Target sequence, a nuclear transport factor 2 family protein from Paracoccaceae: MGYTSFFKYMADRHLEGHDALVSRNFVFPLPIFVKDKVSVIKTEQAFRVLLAEYRATLELAGLVRTDTRQILAQRQQPDGISIAVEKQYYDINDVVCGSCQVTYFATVENDRLRFHMVEYTDIKAPMPLDQISIFKAA

Starting binder, a nanobody: QVQLQESGGGLVQAGGSLRLSCKASGILSSFNLLTWYRQAPGKERELVALITKAGFKFTVDSVKGRFTISRDNVQNTVYLEMNNLKPEDTAVYYCNADYENEEPDYWGQGTQVTVSS

The site consists of target strands and nearby loops. Binder Phe56, in CDR2, lies against target Gly80, Phe105, Ala106, His116 and Met117. Binder Leu33, Leu47, Leu50 and Phe58 cover a nonpolar patch of target Pro29, Pro31, Phe33, Val38 and Val40, while Asp98 in CDR3 forms a salt bridge with target Lys42. Numbering is sequential along each chain, not by an antibody scheme.

All structures and binding outcomes are computed, with no experiment behind them. Each round mutates the parent, the best design so far.

Q: After Y99M/E100D, does the nanobody bind more or less avidly?

A: Apparently neither; predicted binding looks unchanged. Both CDR3 positions only graze the target loop around Pro29, before and after, which may explain their tolerance. The starting design remains the parent.

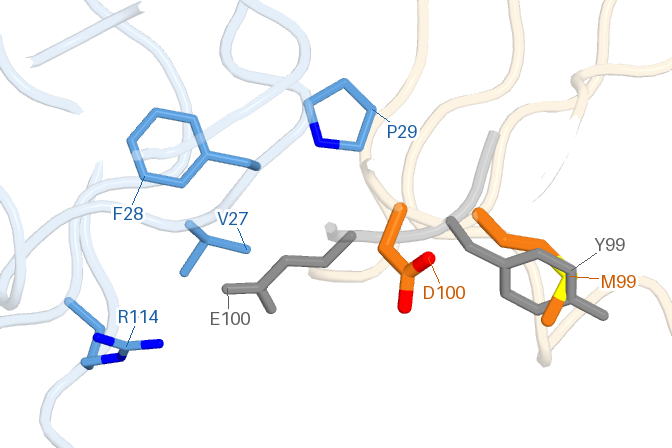
Y99M/E100D near target Phe28 and Pro29, with old side chains gray, new ones orange and target residues blue. Each close-up shows one of several predicted models, with close polar atoms joined by dashes; only those that persist from model to model count as bonds in the text.

Q: Is F56L/Y99R affinity-enhancing, affinity-reducing or neutral?

A: Affinity-reducing, by prediction. Binder Leu56 keeps target Phe105 and His116 but gives up Gly80, Ala106 and Met117. Binder residue 99 stays peripheral, so the missing aromatic ring is the likelier cause.

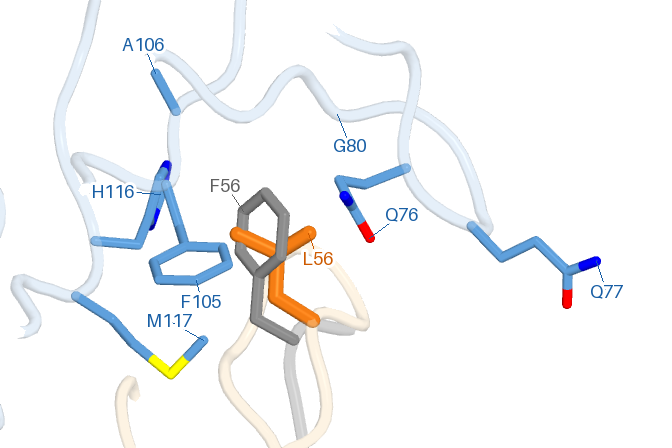
F56L beside target Gly80, Phe105, Ala106, His116 and Met117.

Q: How does L50Y/P104T alter the interaction with the target?

A: The modelled interaction is diminished. In CDR2, Tyr50 keeps target Pro31 but trades Phe33 for Val38 and Met117, perhaps fitting poorly because of its bulk and hydroxyl. The CDR3 mutation also removes a faint contact with target Lys42.

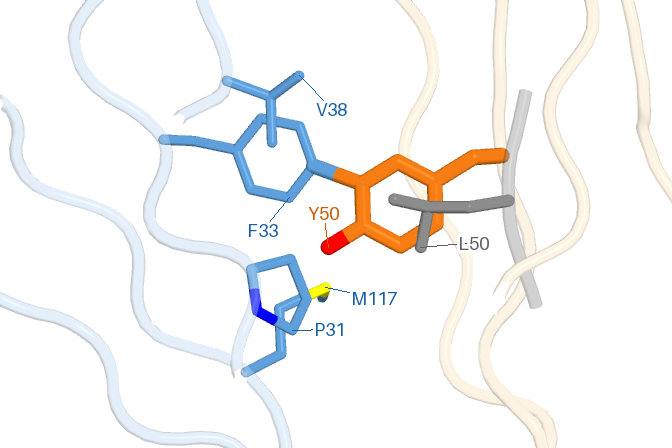
L50Y among target Pro31, Phe33, Val38 and Met117.

Q: Does L50I/G55H lose or gain affinity relative to the parent?

A: Neither gain nor loss is predicted. Binder Ile50 lets go of target Pro31 but holds Phe33, which framework Leu47 now reaches too, so a similar aliphatic side chain seems acceptable. Binder His55 makes no lasting contact.

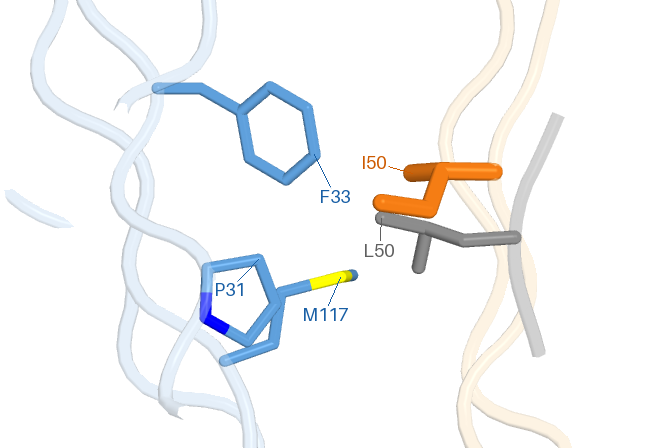
L50I with target Pro31, Phe33 and Met117.

Q: Suppose L33F/F56Y were present. Would the nanobody become a poorer binder?

A: Yes, a poorer one is predicted. In CDR1, Phe33 touches the same target residues as leucine did. Binder Tyr56 gains hydrogen bonds to the target backbone at Ile81 and Ala106 but loses Gly80, His116 and Met117. The bonds may not repay that packing, although either mutation could be responsible.

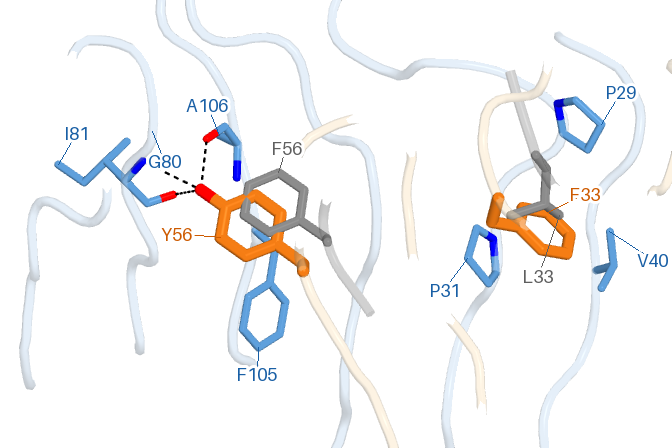
L33F/F56Y with target Pro29, Pro31, Ile81, Phe105 and Ala106.

Q: With F56G/D105W, is binding more or less avid?

A: Less avid, the prediction suggests. Glycine strips away nearly all the packing of binder residue 56. In CDR3, Trp105 leans on target Lys42, while binder Asp98 loses its salt bridge to that lysine. Both losses plausibly matter.

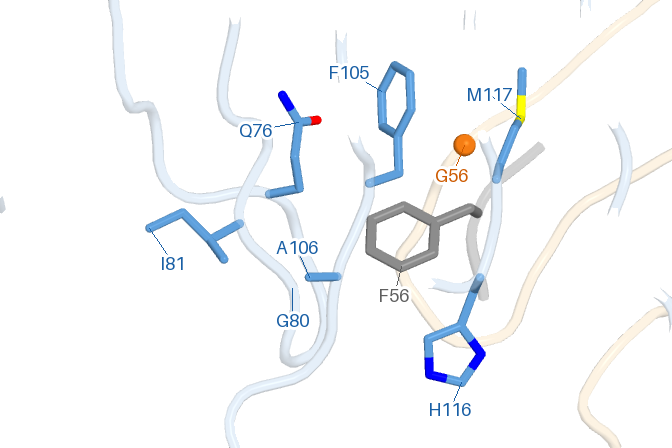
F56G facing target Phe105, His116 and Met117.

Q: How would you classify the effect of F56I/Y99H on affinity?

A: As affinity-reducing, in the model. Like leucine, binder Ile56 retains only target Phe105 and His116, and binder His99 stays marginal. Hydrophobicity alone apparently cannot replace a broad, flat ring.

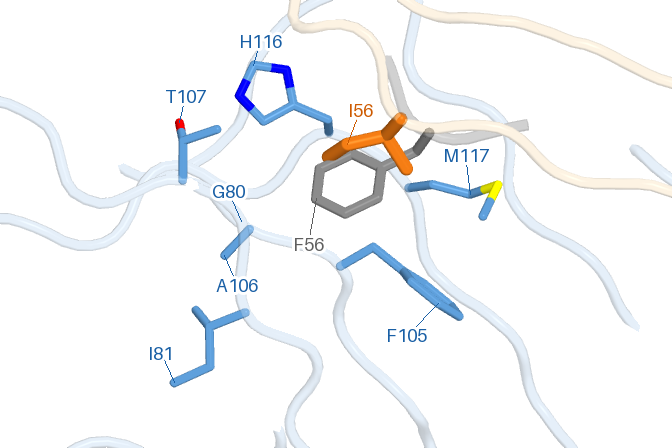
F56I beside target Gly80, Phe105, His116 and Met117.

Q: What does L33V/P104G do to the interaction?

A: The predicted interaction is enhanced, and this variant becomes the parent. Binder Val33 keeps target Pro29 and Pro31 but releases Val40, while binder Leu47 gains target Phe33. Binder Gly104 only brushes target Lys42, as proline did. These contacts do not clearly explain the gain or assign it to either mutation.

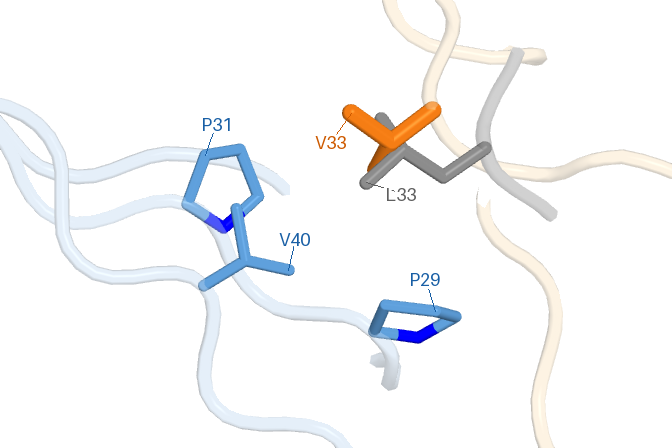
L33V next to target Pro29, Pro31 and Val40.

Q: Is affinity lost or gained with A54L/D105T?

A: Neither, as computed. In CDR2, Leu54 rests on target His116 as alanine did, though a backbone hydrogen bond to target Gln77 disappears. Binder Thr105 remains at the fringe, and the parent is kept.

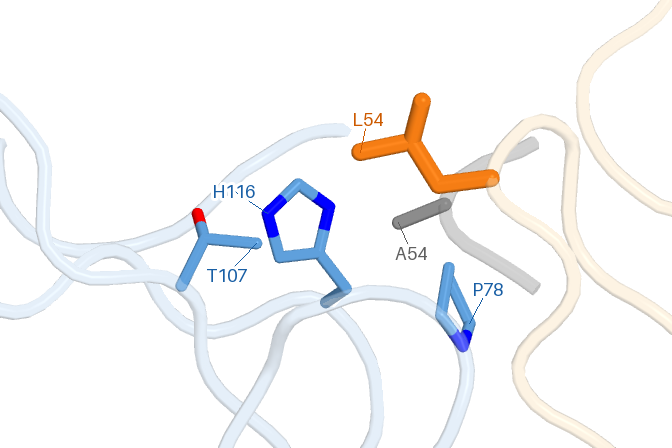
A54L near target Pro78, Thr107 and His116.

Q: Would F56R/D98N make this a poorer binder?

A: Yes, a far poorer one by prediction. Binder Arg56 leaves the patch around target Phe105 and forms a salt bridge with Glu119, while neutral Asn98 in CDR3 loses the bridge to target Lys42. The whole pose shifts, suggesting that the phenyl ring helps hold it in place.

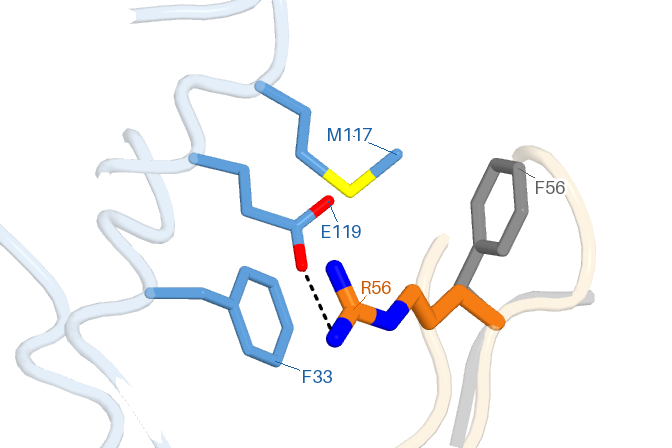
F56R with target Phe33, Met117 and Glu119, the old binder laid onto the new pose.

Q: After N32E/F58K, does the nanobody bind more or less avidly?

A: More avidly, it seems from the model, making this the new parent. In CDR2, Lys58 still lies against target Phe33 and adds a salt bridge to Glu119. A hydrocarbon stem with a charged tip plausibly suits that boundary. In CDR1, Glu32 keeps target Pro29 but loses a hydrogen bond to the Phe28 backbone. Neither mutation is tested alone.

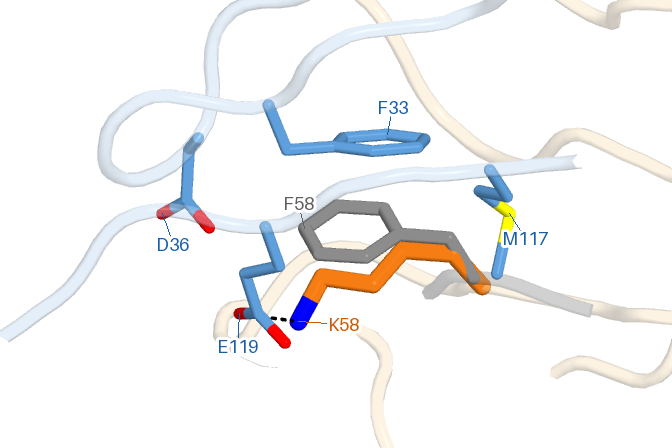
F58K with target Phe33, Met117 and Glu119.

Q: Does D98M/E100H count as affinity-enhancing, affinity-reducing or neutral?

A: Neutral, by prediction. Binder Met98 replaces the salt bridge to target Lys42 with packing, and binder His100 hydrogen-bonds to the backbone of target Phe28. Gains may offset losses, and the parent stays.

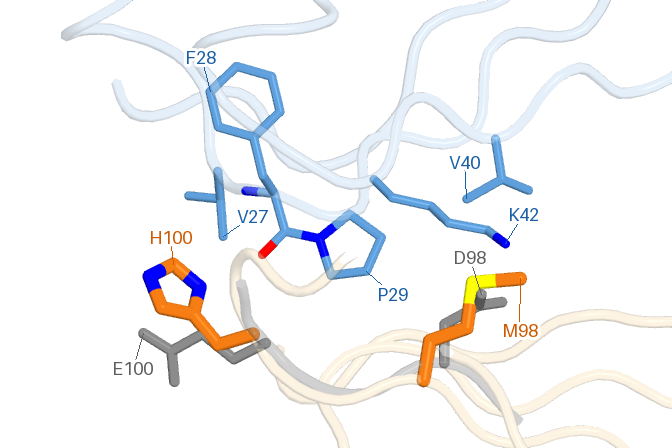
D98M/E100H near target Phe28, Pro29, Val40 and Lys42.

Q: How does V33L/D98M change the interaction?

A: It leaves the computed interaction about the same. Binder Leu33 regains target Val40, while binder Leu47 slips off target Phe33 and binder Phe56 off target Met117. Methionine is again tolerated at binder position 98, so that salt bridge appears replaceable.

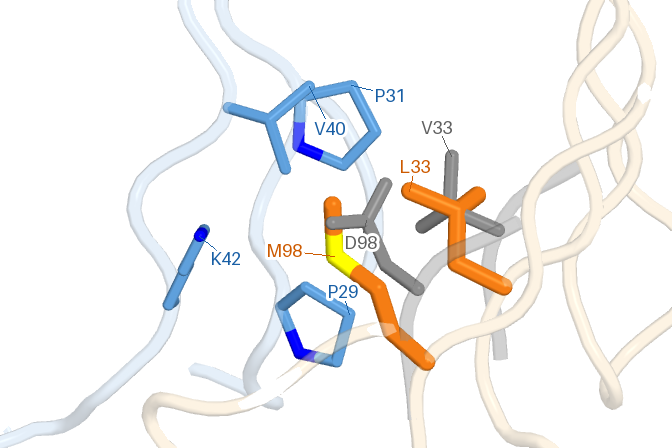
V33L/D98M with target Pro29, Pro31, Val40 and Lys42.

Q: Relative to the parent, does V33L/D105E lose or gain affinity?

A: It loses predicted affinity. Binder Leu33 reaches target Val40 and binder Glu105 forms a salt bridge with target Lys42, but binder Phe56 loses target Met117. The previous round tolerates that same loss, so the contacts leave this result unexplained.

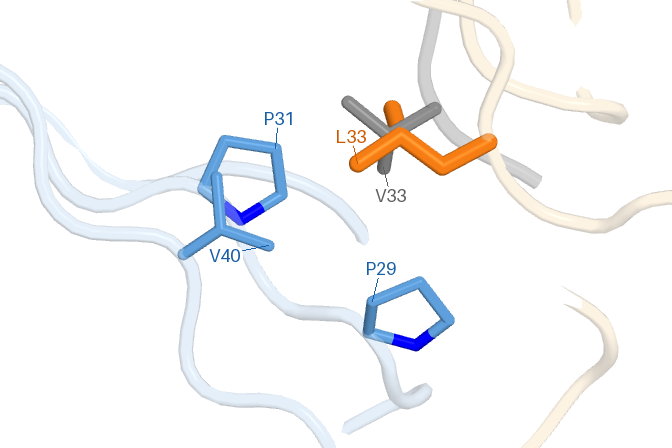
V33L against target Pro29, Pro31 and Val40.

Q: Suppose the parent carried L50Q/D105Q. Would it be a poorer binder?

A: Yes, it is expected to be poorer. Binder Gln50 still meets target Pro31 and Phe33, and binder Gln105 hardly engages. The likely cost is placing a polar amide against a nonpolar surface.

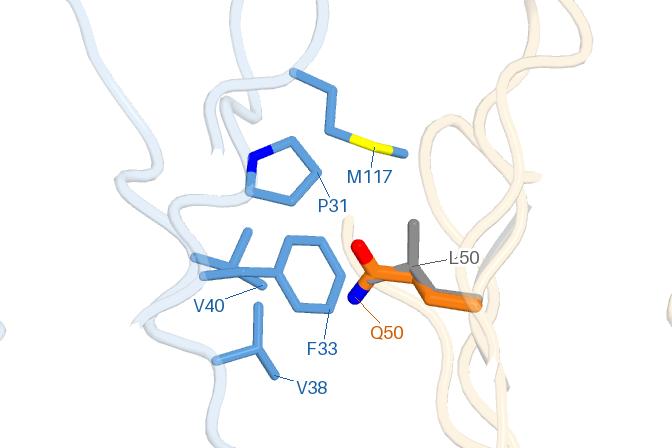
L50Q among target Pro31, Phe33, Val38 and Val40.

Q: Does K58I/E102W make binding more or less avid?

A: Less avid, according to the model. Binder Ile58 touches target Phe33, Met117 and Glu119 but cannot form the salt bridge, and binder Leu50 loses target Phe33. Since Trp102 in CDR3 only skims target Lys42, the result suggests that the charge on binder Lys58 matters.

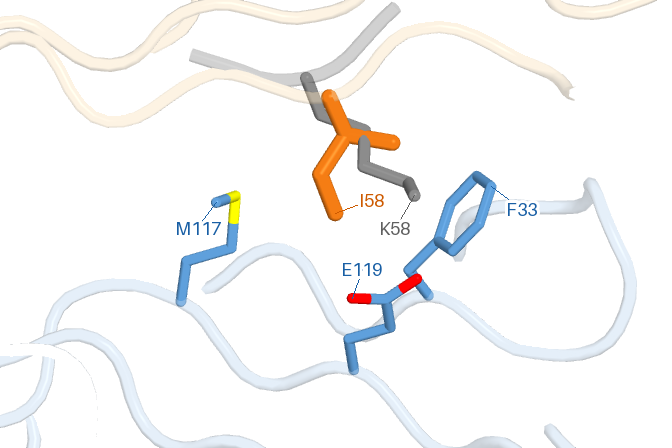
K58I beside target Phe33, Met117 and Glu119.

Q: Which describes V33L/E100H: affinity-enhancing, affinity-reducing or neutral?

A: Neutral, as modelled. Binder Leu33 again picks up target Val40 as binder Leu47 and Phe56 shed some packing, possibly an even trade. Binder His100 makes only glancing contact this time.

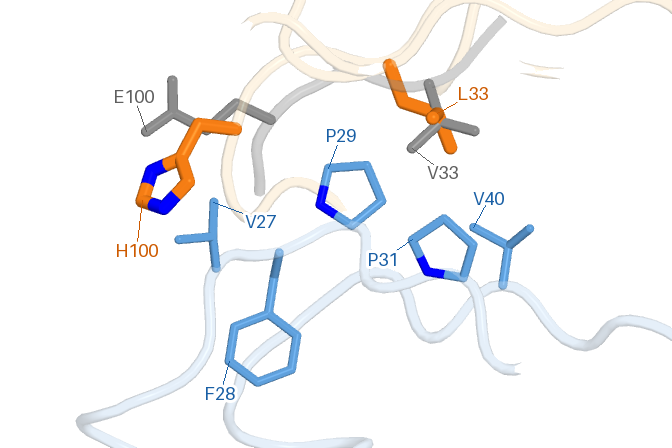
V33L/E100H near target Phe28, Pro29, Pro31 and Val40.

Q: What effect does V33L/A54V have on the interaction?

A: The predicted interaction is essentially unaltered. Binder Val54 gains target Thr107 while binder Phe56 loses Thr107 and Met117. Binder Leu33 reaches target Val40 once more, with no net benefit for the pair.

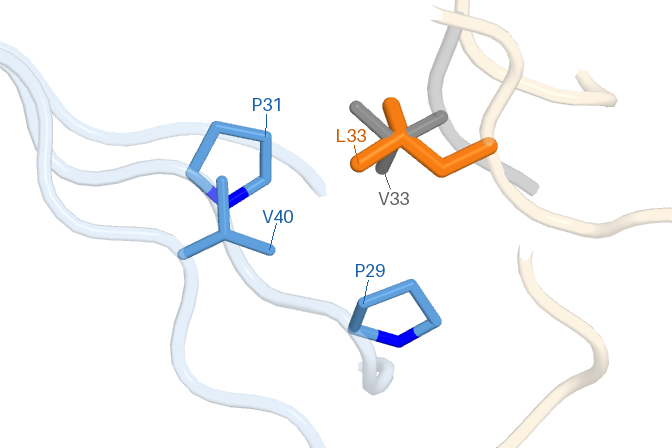
V33L with target Pro29, Pro31 and Val40.

The best design carries N32E/L33V/F58K/P104G, with a confidently modelled interface and predicted binding far better than at the start.

Its sequence: QVQLQESGGGLVQAGGSLRLSCKASGILSSFEVLTWYRQAPGKERELVALITKAGFKKTVDSVKGRFTISRDNVQNTVYLEMNNLKPEDTAVYYCNADYENEEGDYWGQGTQVTVSS

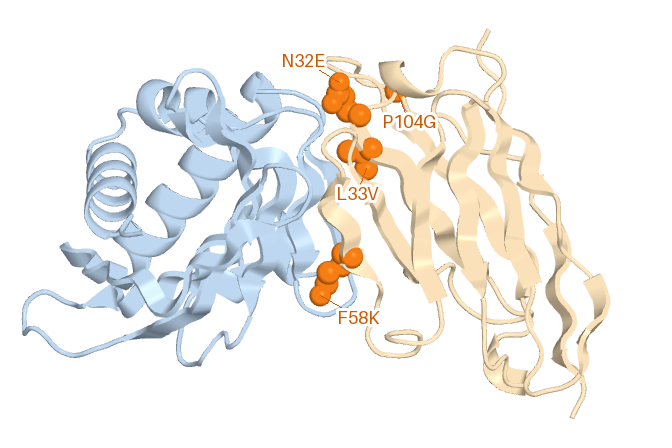
The final complex, with the target pale blue, the binder pale orange and the side chains changed by N32E/L33V/F58K/P104G as orange spheres.

Against this target, the predictions favor phenylalanine at binder position 56, spread across target Phe105, His116 and their neighbors. Every variant with leucine, isoleucine, tyrosine, glycine or arginine there fares worse, though each carries a second mutation. They also favor lysine at binder position 58, spanning target Phe33 and Glu119, and leucine or isoleucine at binder position 50, where tyrosine and glutamine are best avoided.

Binder position 33 suits valine against the target prolines, with leucine usually comparable. Binder position 98 can meet target Lys42 through either an aspartate salt bridge or methionine packing. Extra contacts from the rest of CDR3 bring no predicted gain in these rounds, so preserving the CDR2 packing and its charge pair comes first.